Reading a predicted interface: mutations in a 65-residue minibinder against a PE domain-containing protein

The target is a PE domain-containing protein from Microbacterium.

Target sequence: MSDVVVNIDVITDDAENMWEDASERLIDAKGALPEIATPDFSSAFDAAALSAAYNGAVKALSAYLDGGSTEFLKFEKNLLEAAIVYGEAHGMTDAEIAALEGEIDV

Starting binder, the first template: MSPEELQRLIKKAKTDPESLTPGELGDLADFVYDKSMNSEDLSPDEKEGVTDFHSLVAEVVKALN

Here is the predicted structure of the unmutated complex.
């Protein structure tokens, strides 16, 4: 009986840790992006290619973080909803669930 | 990554960057990182910024998968 309980607790802890890790990384990325100094590629060998790739990647990343990408919002929402359903079944507190629900409503 | 795919991604980055998939974004970030770290023309502060950006993209792409 203890082996089954330990396995369920380990799986639940792993899911919660994955969600905390993913959520923290997204929050850190959103705060960190505007703080990154924009490189001046004009002196670089492949200046035009580097500038285009960097500026385009910044715009794509900004769209993902600002919730402009439908795929990003869909994946984040689905993962958070699954975590809420799983957490409710396995004893997550109302405060923890409310925090996750707040992430979905953004 | 083939030269043809790189050309396609750079063109997409110029004309329609918000349509880049997470994988395409990661590939572009890798390209920028590799070229920047091998450059003699970028300052240490600029290389640090590119490294920070590369790490940030990697974090977001991981979270989207």
């Amino acid at each position: 009986m203890s082996d089954v309980v330990v396995n369920i607790d380990v799986i639940t802890d792993d899911a919660e840790n994955m969600w905390e890790d993913a959520s923290e990384r997204l929050i850190d990325a959103k705060g960190a992006l505007p703080e990154i100094a924009t490189p001046d590629f004009s002196s670089a060998f492949d200046a035009a290619a580097l500038s285009a790739a960097y500026n385009g990647a910044v715009k794509a990343l900004s769209a993902y973080l600002d919730g402009g990408s439908t795929e990003f919002l869909k994946f984040e929402k689905n993962l958070l909803e699954a975590a809420i359903v799983y957490g409710e079944a396995h004893g997550m507190t109302d405060a923890e669930i409310a925090a996750l629900e707040g992430e979905i409503d953004v | 990554m083939s030269p043809e795919e790189l050309q396609r991604l750079i063109k997409k980055a110029k004309t329609d960057p918000e349509s880049l998939t997470p994988g395409e974004l990661g590939d572009l970030a890798d390209f920028v990182y590799d070229k920047s770290m091998n450059s003699e023309d970028l300052s240490p502060d600029e290389k640090e910024g590119v490294t920070d950006f590369h790490s940030l993209v990697a974090e977001v792409v991981k979270a989207l998968n």

All structures and binding effects described here were computed with a model, not measured in a laboratory.

Phe53 of the binder sits in its third helix, where its aromatic ring packs against target residues Leu33, Ile36, Tyr54, Ala57, Val58 and Leu61. The first mutant carries F53E, which swaps that ring for a shorter, negatively charged side chain. What happens when a charge takes the place of a ring in a mostly greasy pocket?

Prediction: the mutant ranks worse than the template, which stays as it is. The model finds no reliable placement for Glu53, so its new contacts can't be described. A likely reason is that a charged group is poorly matched to the nonpolar side chains that surrounded the ring.

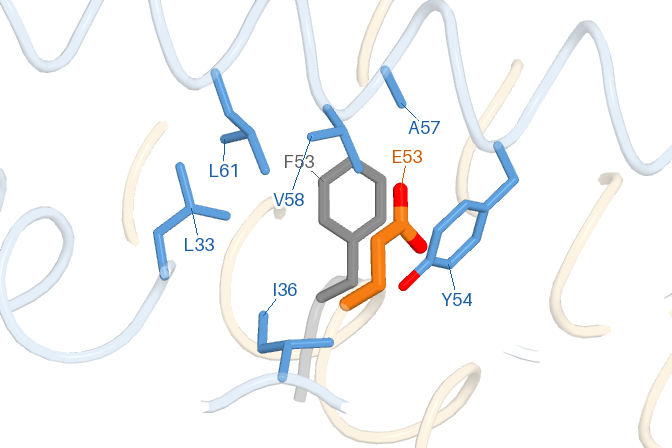
Close-up of F53E, with the old side chain in gray, the new one in orange and target residues Leu33, Ile36, Tyr54, Ala57, Val58 and Leu61 in blue. These views use one predicted model apiece and draw its polar contacts as dashes; only those that persist from model to model count as bonds in the text.

The next mutant combines I10L + E46H + F53L. In the template, the binder's Ile10, in helix 1, packs on target Ala49. Glu46, at the start of helix 3, packs on target Pro39 and hydrogen-bonds to the backbone of target Asp40. Phe53 fills the pocket just described. Leucine is greasy too, so can it stand in for phenylalanine while the other two positions change?

Prediction: the modelled interaction gets much weaker, and the template is kept. None of the three new side chains has a dependable modelled position. F53L gives up an aromatic ring and E46H gives up a negative charge, but with three mutations made together the loss can't be pinned on any one of them.

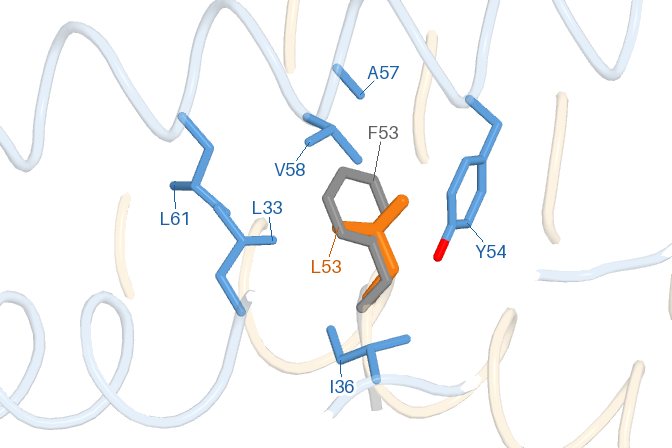
Close-up of F53L, with target residues Leu33, Ile36, Tyr54, Ala57, Val58 and Leu61.

Near the end of helix 3, the binder's Ala63 makes a small contact with target Leu26. A63I puts a larger, branched, greasy side chain there. Is there room for it, and something for it to touch?

Prediction: this is a better predicted binder, and it becomes the new template. Ile63 keeps Leu26 and adds contacts with target Arg25 and Phe72. Nearby, the binder's Leu25 gains target Ala60, while its Leu64 lets go of Phe72. The gain probably comes from the extra nonpolar surface that isoleucine buries.

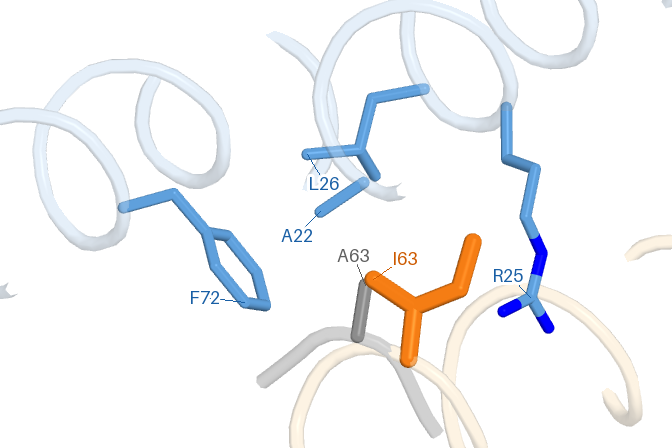
Close-up of A63I, with target residues Ala22, Arg25, Leu26 and Phe72.

Now consider I10L + D52S. Ile10 still rests on target Ala49, and the binder's Asp52, in helix 3, packs on target Ile36. One mutation reshapes a greasy side chain; the other replaces a charged one with a small polar one. Does either matter?

Prediction: predicted affinity barely moves, so the template is unchanged. Leu10 touches target Ala49 and Ala53, and Ser52 still lies against Ile36. The binder's Lys35 gains a salt bridge with target Asp46, while its Asp41 loses target Ala44. Much of the contact survives, which may be why the pair is nearly neutral, although two opposing effects could also cancel.

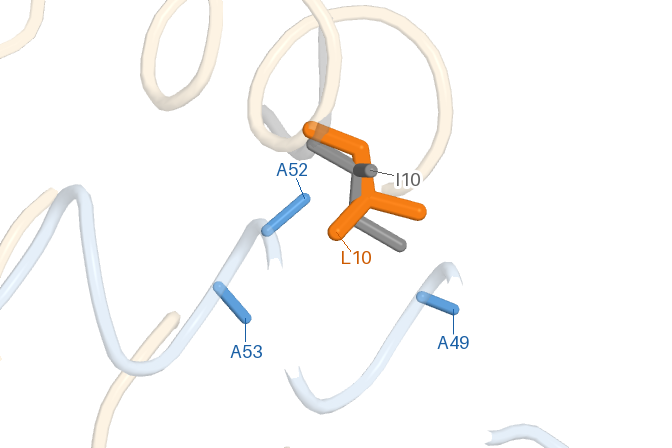
Close-up of I10L, with target residues Ala49, Ala52 and Ala53.

Val60 of the binder, also in helix 3, packs on target Leu61 and Leu65. V60Y offers a much larger aromatic side chain with a polar hydroxyl. Will more surface mean a stronger interaction, as it did at position 63?

Prediction: no, the mutant ranks worse, and Val60 remains in the template. Tyr60 does reach target Leu26, Leu61 and Tyr64, but its neighbours pay for it: the binder's Pro22 and Leu64 both lose Tyr64, and Leu25 loses Ala60. The bulk of tyrosine may be displacing side chains that were already well placed.

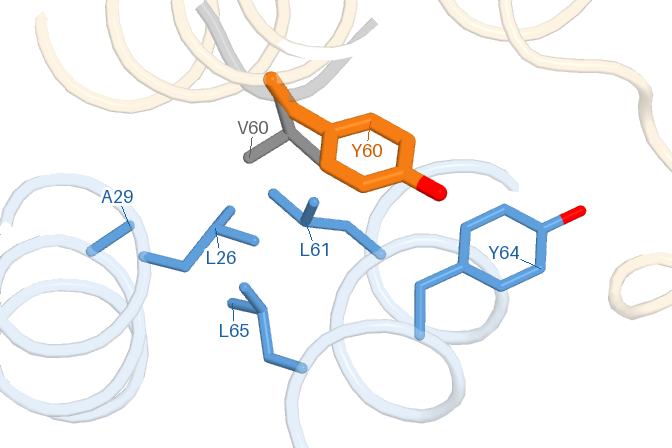
Close-up of V60Y, with target residues Leu26, Ala29, Leu61, Tyr64 and Leu65.

Back at Phe53, whose ring still contacts target Leu33, Ile36, Tyr54, Ala57, Val58 and Leu61, the mutation is F53S. Serine is small and uncharged. Does removing the ring without adding a charge do less harm?

Prediction: it is still a poorer predicted binder, and the template stands. Ser53 hydrogen-bonds to target Tyr54 and packs on it, but the other five contacts disappear. One new hydrogen bond apparently doesn't repay the loss of so much nonpolar contact.

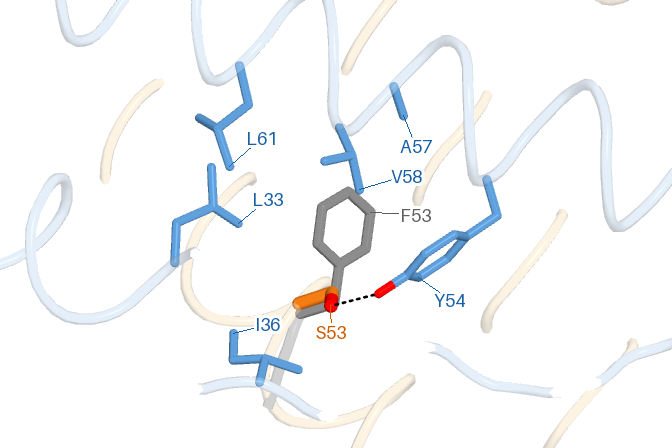
Close-up of F53S, with target residues Leu33, Ile36, Tyr54, Ala57, Val58 and Leu61.

The next mutant is L20I + P22L + E46D. The binder's Leu20, in a loop, packs on target Ala60, and its backbone hydrogen-bonds to target Tyr64. Pro22, at the start of helix 2, packs on that same Tyr64. Glu46 holds target Pro39 and the backbone of Asp40, though its negative charge lies close to that of Asp40. What do these three modest replacements add up to?

Prediction: the modelled interaction gets stronger, and all three mutations enter the template. Ile20 keeps both of its predecessor's contacts. Leu22 keeps Tyr64 and adds a hydrogen bond to it from its own backbone, which proline, lacking a backbone N-H, is less equipped to make. Asp46 keeps its hydrogen bond to the backbone of Asp40 and packs on Pro39 and Asp40. Some contacts from the binder's Lys14, Pro17 and Glu18 are lost. The gain belongs to the trio, as no single mutation was tested alone.

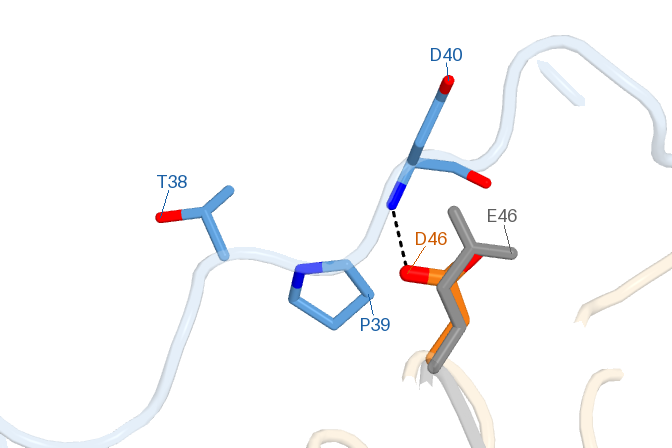
Close-up of E46D, with target residues Thr38, Pro39 and Asp40.

Two positions at the edge of the interface change in P3R + S39D. The binder's Pro3, at the start of helix 1, has no steady contact with the target. Ser39, in the loop after helix 2, only grazes target Ala44. Can residues that do so little be put to use?

Prediction: yes, the mutant ranks better and becomes the template. Arg3 forms a salt bridge with target Asp46, a pairing of opposite charges. Asp39 packs on Ala44 and hydrogen-bonds to the backbone of target Phe45. Both new contacts plausibly help, but their shares can't be separated.

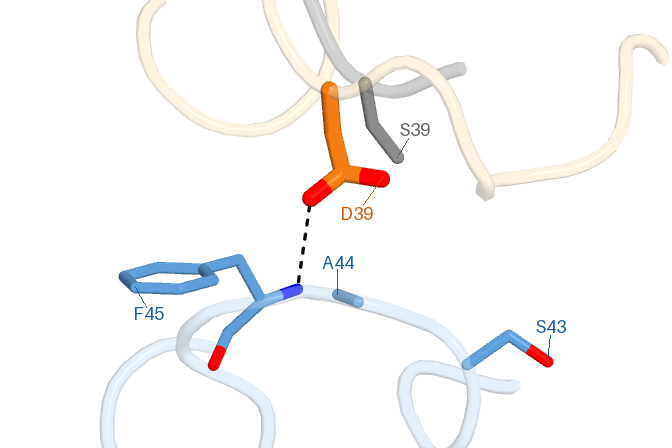
Close-up of S39D, with target residues Ser43, Ala44 and Phe45.

Helix 1 and helix 2 are both altered in K14N + Y33H. The backbone of the binder's Lys14 hydrogen-bonds to target Lys59, while Tyr33 has no steady target contact. Asparagine is shorter than lysine, but it can both donate and accept hydrogen bonds. Does that show?

Prediction: there is no clear change, and the template is retained. Asn14 keeps the backbone hydrogen bond and adds side-chain hydrogen bonds to Lys59 and to the backbone of target Ala52. His33 touches nothing, as before. Meanwhile the binder's Leu28 loses target Ala53 and Ala57, which may offset the new polar contacts.

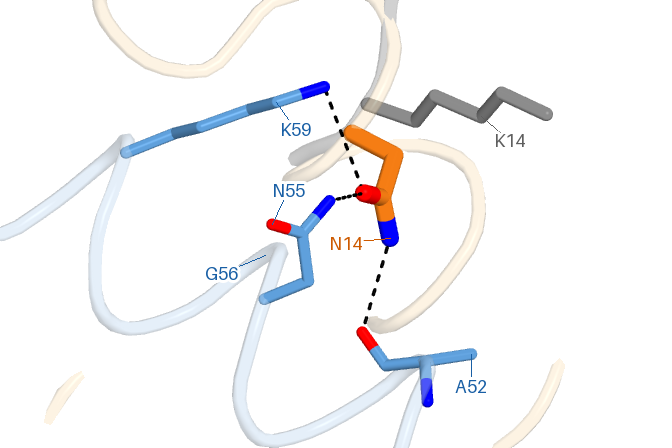
Close-up of K14N, with target residues Ala52, Asn55, Gly56 and Lys59.

Next comes K14A + K35A + L64K. Lys14 offers its backbone hydrogen bond to target Lys59, Lys35 in helix 2 packs on target Leu50, and Leu64 near the end of helix 3 packs on target Tyr64 and Phe72. Two lysines are trimmed away and one is introduced. Where does that leave the interface?

Prediction: predicted affinity falls, and the template is kept. Ala35 still meets Leu50, but Ala14 hardly reaches Lys59 and Lys64 has only a slight contact with Tyr64. The binder's Ile20 and Leu22 also lose their backbone hydrogen bonds to Tyr64. Placing a charge where leucine met two aromatic rings is a plausible cause, though the three mutations can't be told apart.

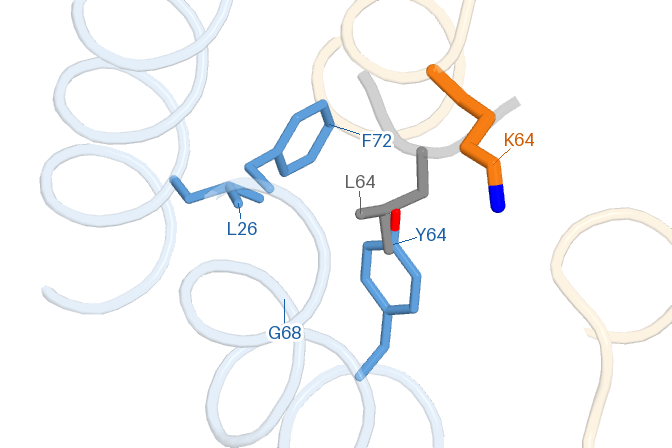
Close-up of L64K, with target residues Leu26, Tyr64, Gly68 and Phe72.

Ile63 of the binder now packs on target Ala22, Arg25, Leu26 and Phe72. I63N keeps a side chain of middling size but makes it polar. With an arginine close by, could that be an advantage?

Prediction: the change brings a predicted loss, and Ile63 stays in the template. Asn63 hydrogen-bonds to Arg25 and packs on it, but contact with Ala22, Leu26 and Phe72 is gone. The binder's Glu59 also loses its salt bridge with Arg25. The polar contact seems a poor exchange for the greasy ones.

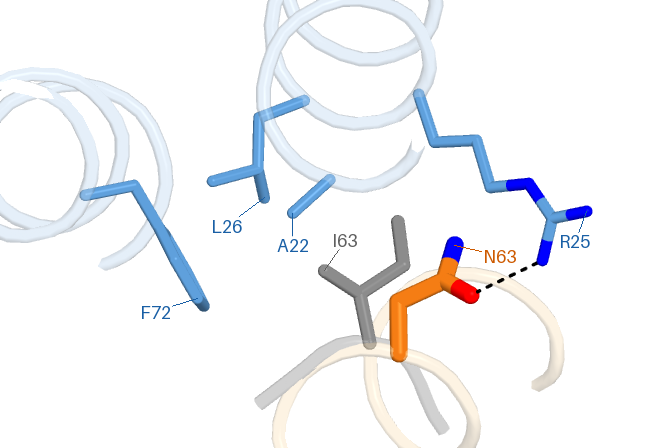
Close-up of I63N, with target residues Ala22, Arg25, Leu26 and Phe72.

Val60 returns with V60W. In this template the valine packs only on target Leu61, so a large ring has contacts to win. Does tryptophan, less polar than tyrosine, fare any differently?

Prediction: it ranks far worse, and the template keeps its valine. Trp60 gathers target Leu26, Leu61, Tyr64 and Leu65, yet the binder's Ile63 loses Ala22 and Leu26, and its Leu64 loses Phe72. As with tyrosine, sheer size looks like the problem: the newcomer gains contacts while its neighbours lose theirs.

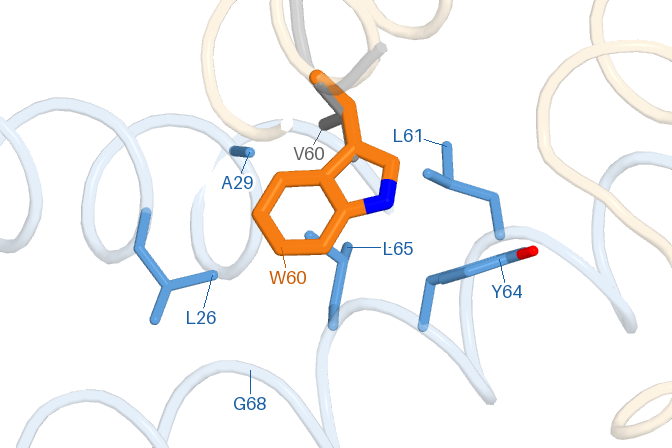
Close-up of V60W, with target residues Leu26, Ala29, Leu61, Tyr64, Leu65 and Gly68.

The next mutant is I10A + I20Y + F53Y. Ile10 packs on target Ala52 and Ala53. Ile20 packs on Ala60 and has its backbone hydrogen bond to Tyr64. Phe53 lies against Leu33, Tyr54, Ala57, Val58 and Leu61. One side chain shrinks, one grows, and one gains a hydroxyl. Does the ring at position 53 rescue the set?

Prediction: the set is a poorer predicted binder, and the template does not change. Ala10 touches only target Ala49. Tyr20 gains Gly56, Ala57 and a hydrogen bond to the backbone of Ala53, while Tyr53 picks up Ile36 but drops Ala57. Individual contacts look respectable, so they don't clearly explain the loss, nor show which mutation is to blame.

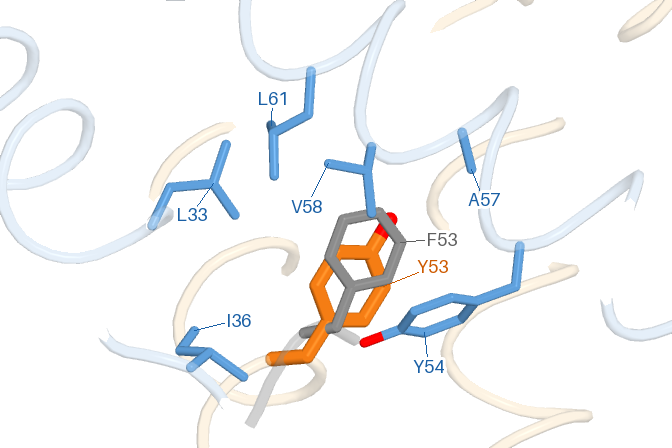
Close-up of F53Y, with target residues Leu33, Ile36, Tyr54, Ala57, Val58 and Leu61.

Now take R3Q + D41Y + L56Y. Arg3 holds its salt bridge with target Asp46, Asp41 in a loop packs on target Ser43, and Leu56 in helix 3 packs on target Ala29, Ala32, Leu33, Ile36 and Leu61. What follows when a charge is removed and two tyrosines are added?

Prediction: predicted affinity drops sharply, and the template holds. Gln3 has no steady contact, so the salt bridge is lost. Tyr41 still packs on Ser43. Tyr56 keeps every former contact and adds Leu65 and a hydrogen bond to the backbone of Ala29, while the binder's Ile10 loses Ala52 and Ala53. The lost salt bridge may contribute, but the contacts don't account for so large a fall.

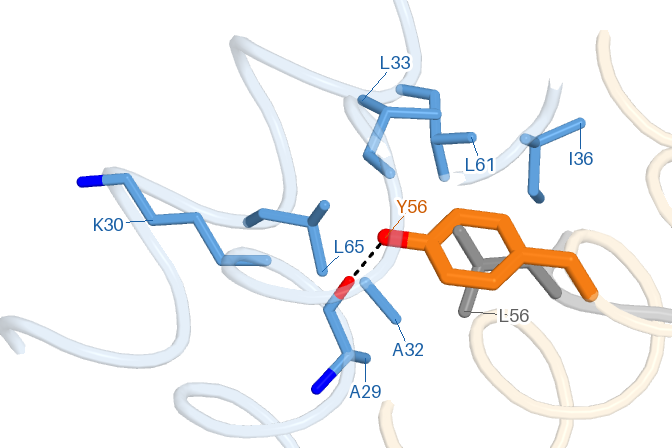
Close-up of L56Y, with target residues Ala29, Lys30, Ala32, Leu33, Ile36, Leu61 and Leu65.

Gly23 of the binder, early in helix 2, has no steady contact with the target. G23N gives it a polar side chain. Can a residue that touches nothing still shift the outcome?

Prediction: the mutant ranks about level with the template, which is left alone. Asn23 makes no steady contact either. Elsewhere, the Arg3 salt bridge and Ile10's contacts with Ala52 and Ala53 go missing, while the binder's Pro17 gains Gly56. Why those losses cost so little isn't clear from the contacts.

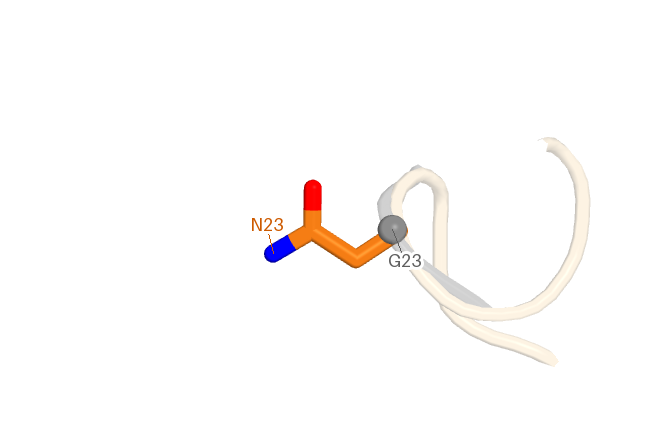
Close-up of G23N, where no target residue is close enough to be drawn.

At Asp52, which packs on target Ile36 from helix 3, D52K reverses the charge and lengthens the side chain. Does the sign of the charge matter here?

Prediction: hardly, as the modelled interaction is about as strong as before and the template keeps Asp52. Lys52 packs on Ile36 just as the aspartate did. The charge probably matters little because the contact shown is with a nonpolar residue.

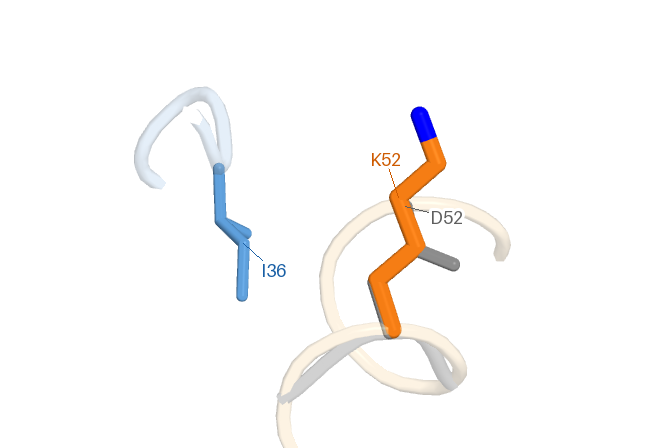
Close-up of D52K, with target residue Ile36.

The overall best is therefore the template that took in A63I, then L20I + P22L + E46D, then P3R + S39D. It ranks far better than the starting design, and its modelled interface is confident.

Final design: MSREELQRLIKKAKTDPESITLGELGDLADFVYDKSMNDEDLSPDDKEGVTDFHSLVAEVVKILN

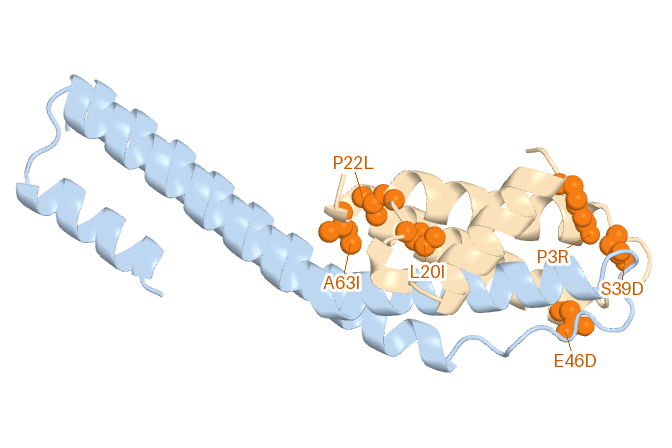
The whole final complex, with the target in pale blue, the binder in pale orange and the side chains that differ from the start shown as orange spheres.

What does this target want from a binder? The predictions favor a greasy core on helix 3. Position 53 suits phenylalanine: glutamate and serine each ranked worse alone, and leucine and tyrosine appeared only in losing combinations. Position 63 favors isoleucine over both alanine and asparagine. Position 60 favors compact valine, since tyrosine and tryptophan both ranked worse. Leucines at 56 and 64 are sensible to keep, though their replacements were tested only alongside other mutations.

Around that core, the predictions favor matched polar contacts: arginine at 3 facing target Asp46, and aspartates at 39 and 46 reaching the backbones of target Phe45 and Asp40. Isoleucine at 20 and leucine at 22 belong to a favorable set, but their separate worth is unknown. Positions 23 and 52 look tolerant. What to avoid is a charge or small polar group in the greasy pocket, and an oversized ring at position 60, where new contacts come at the neighbours' expense.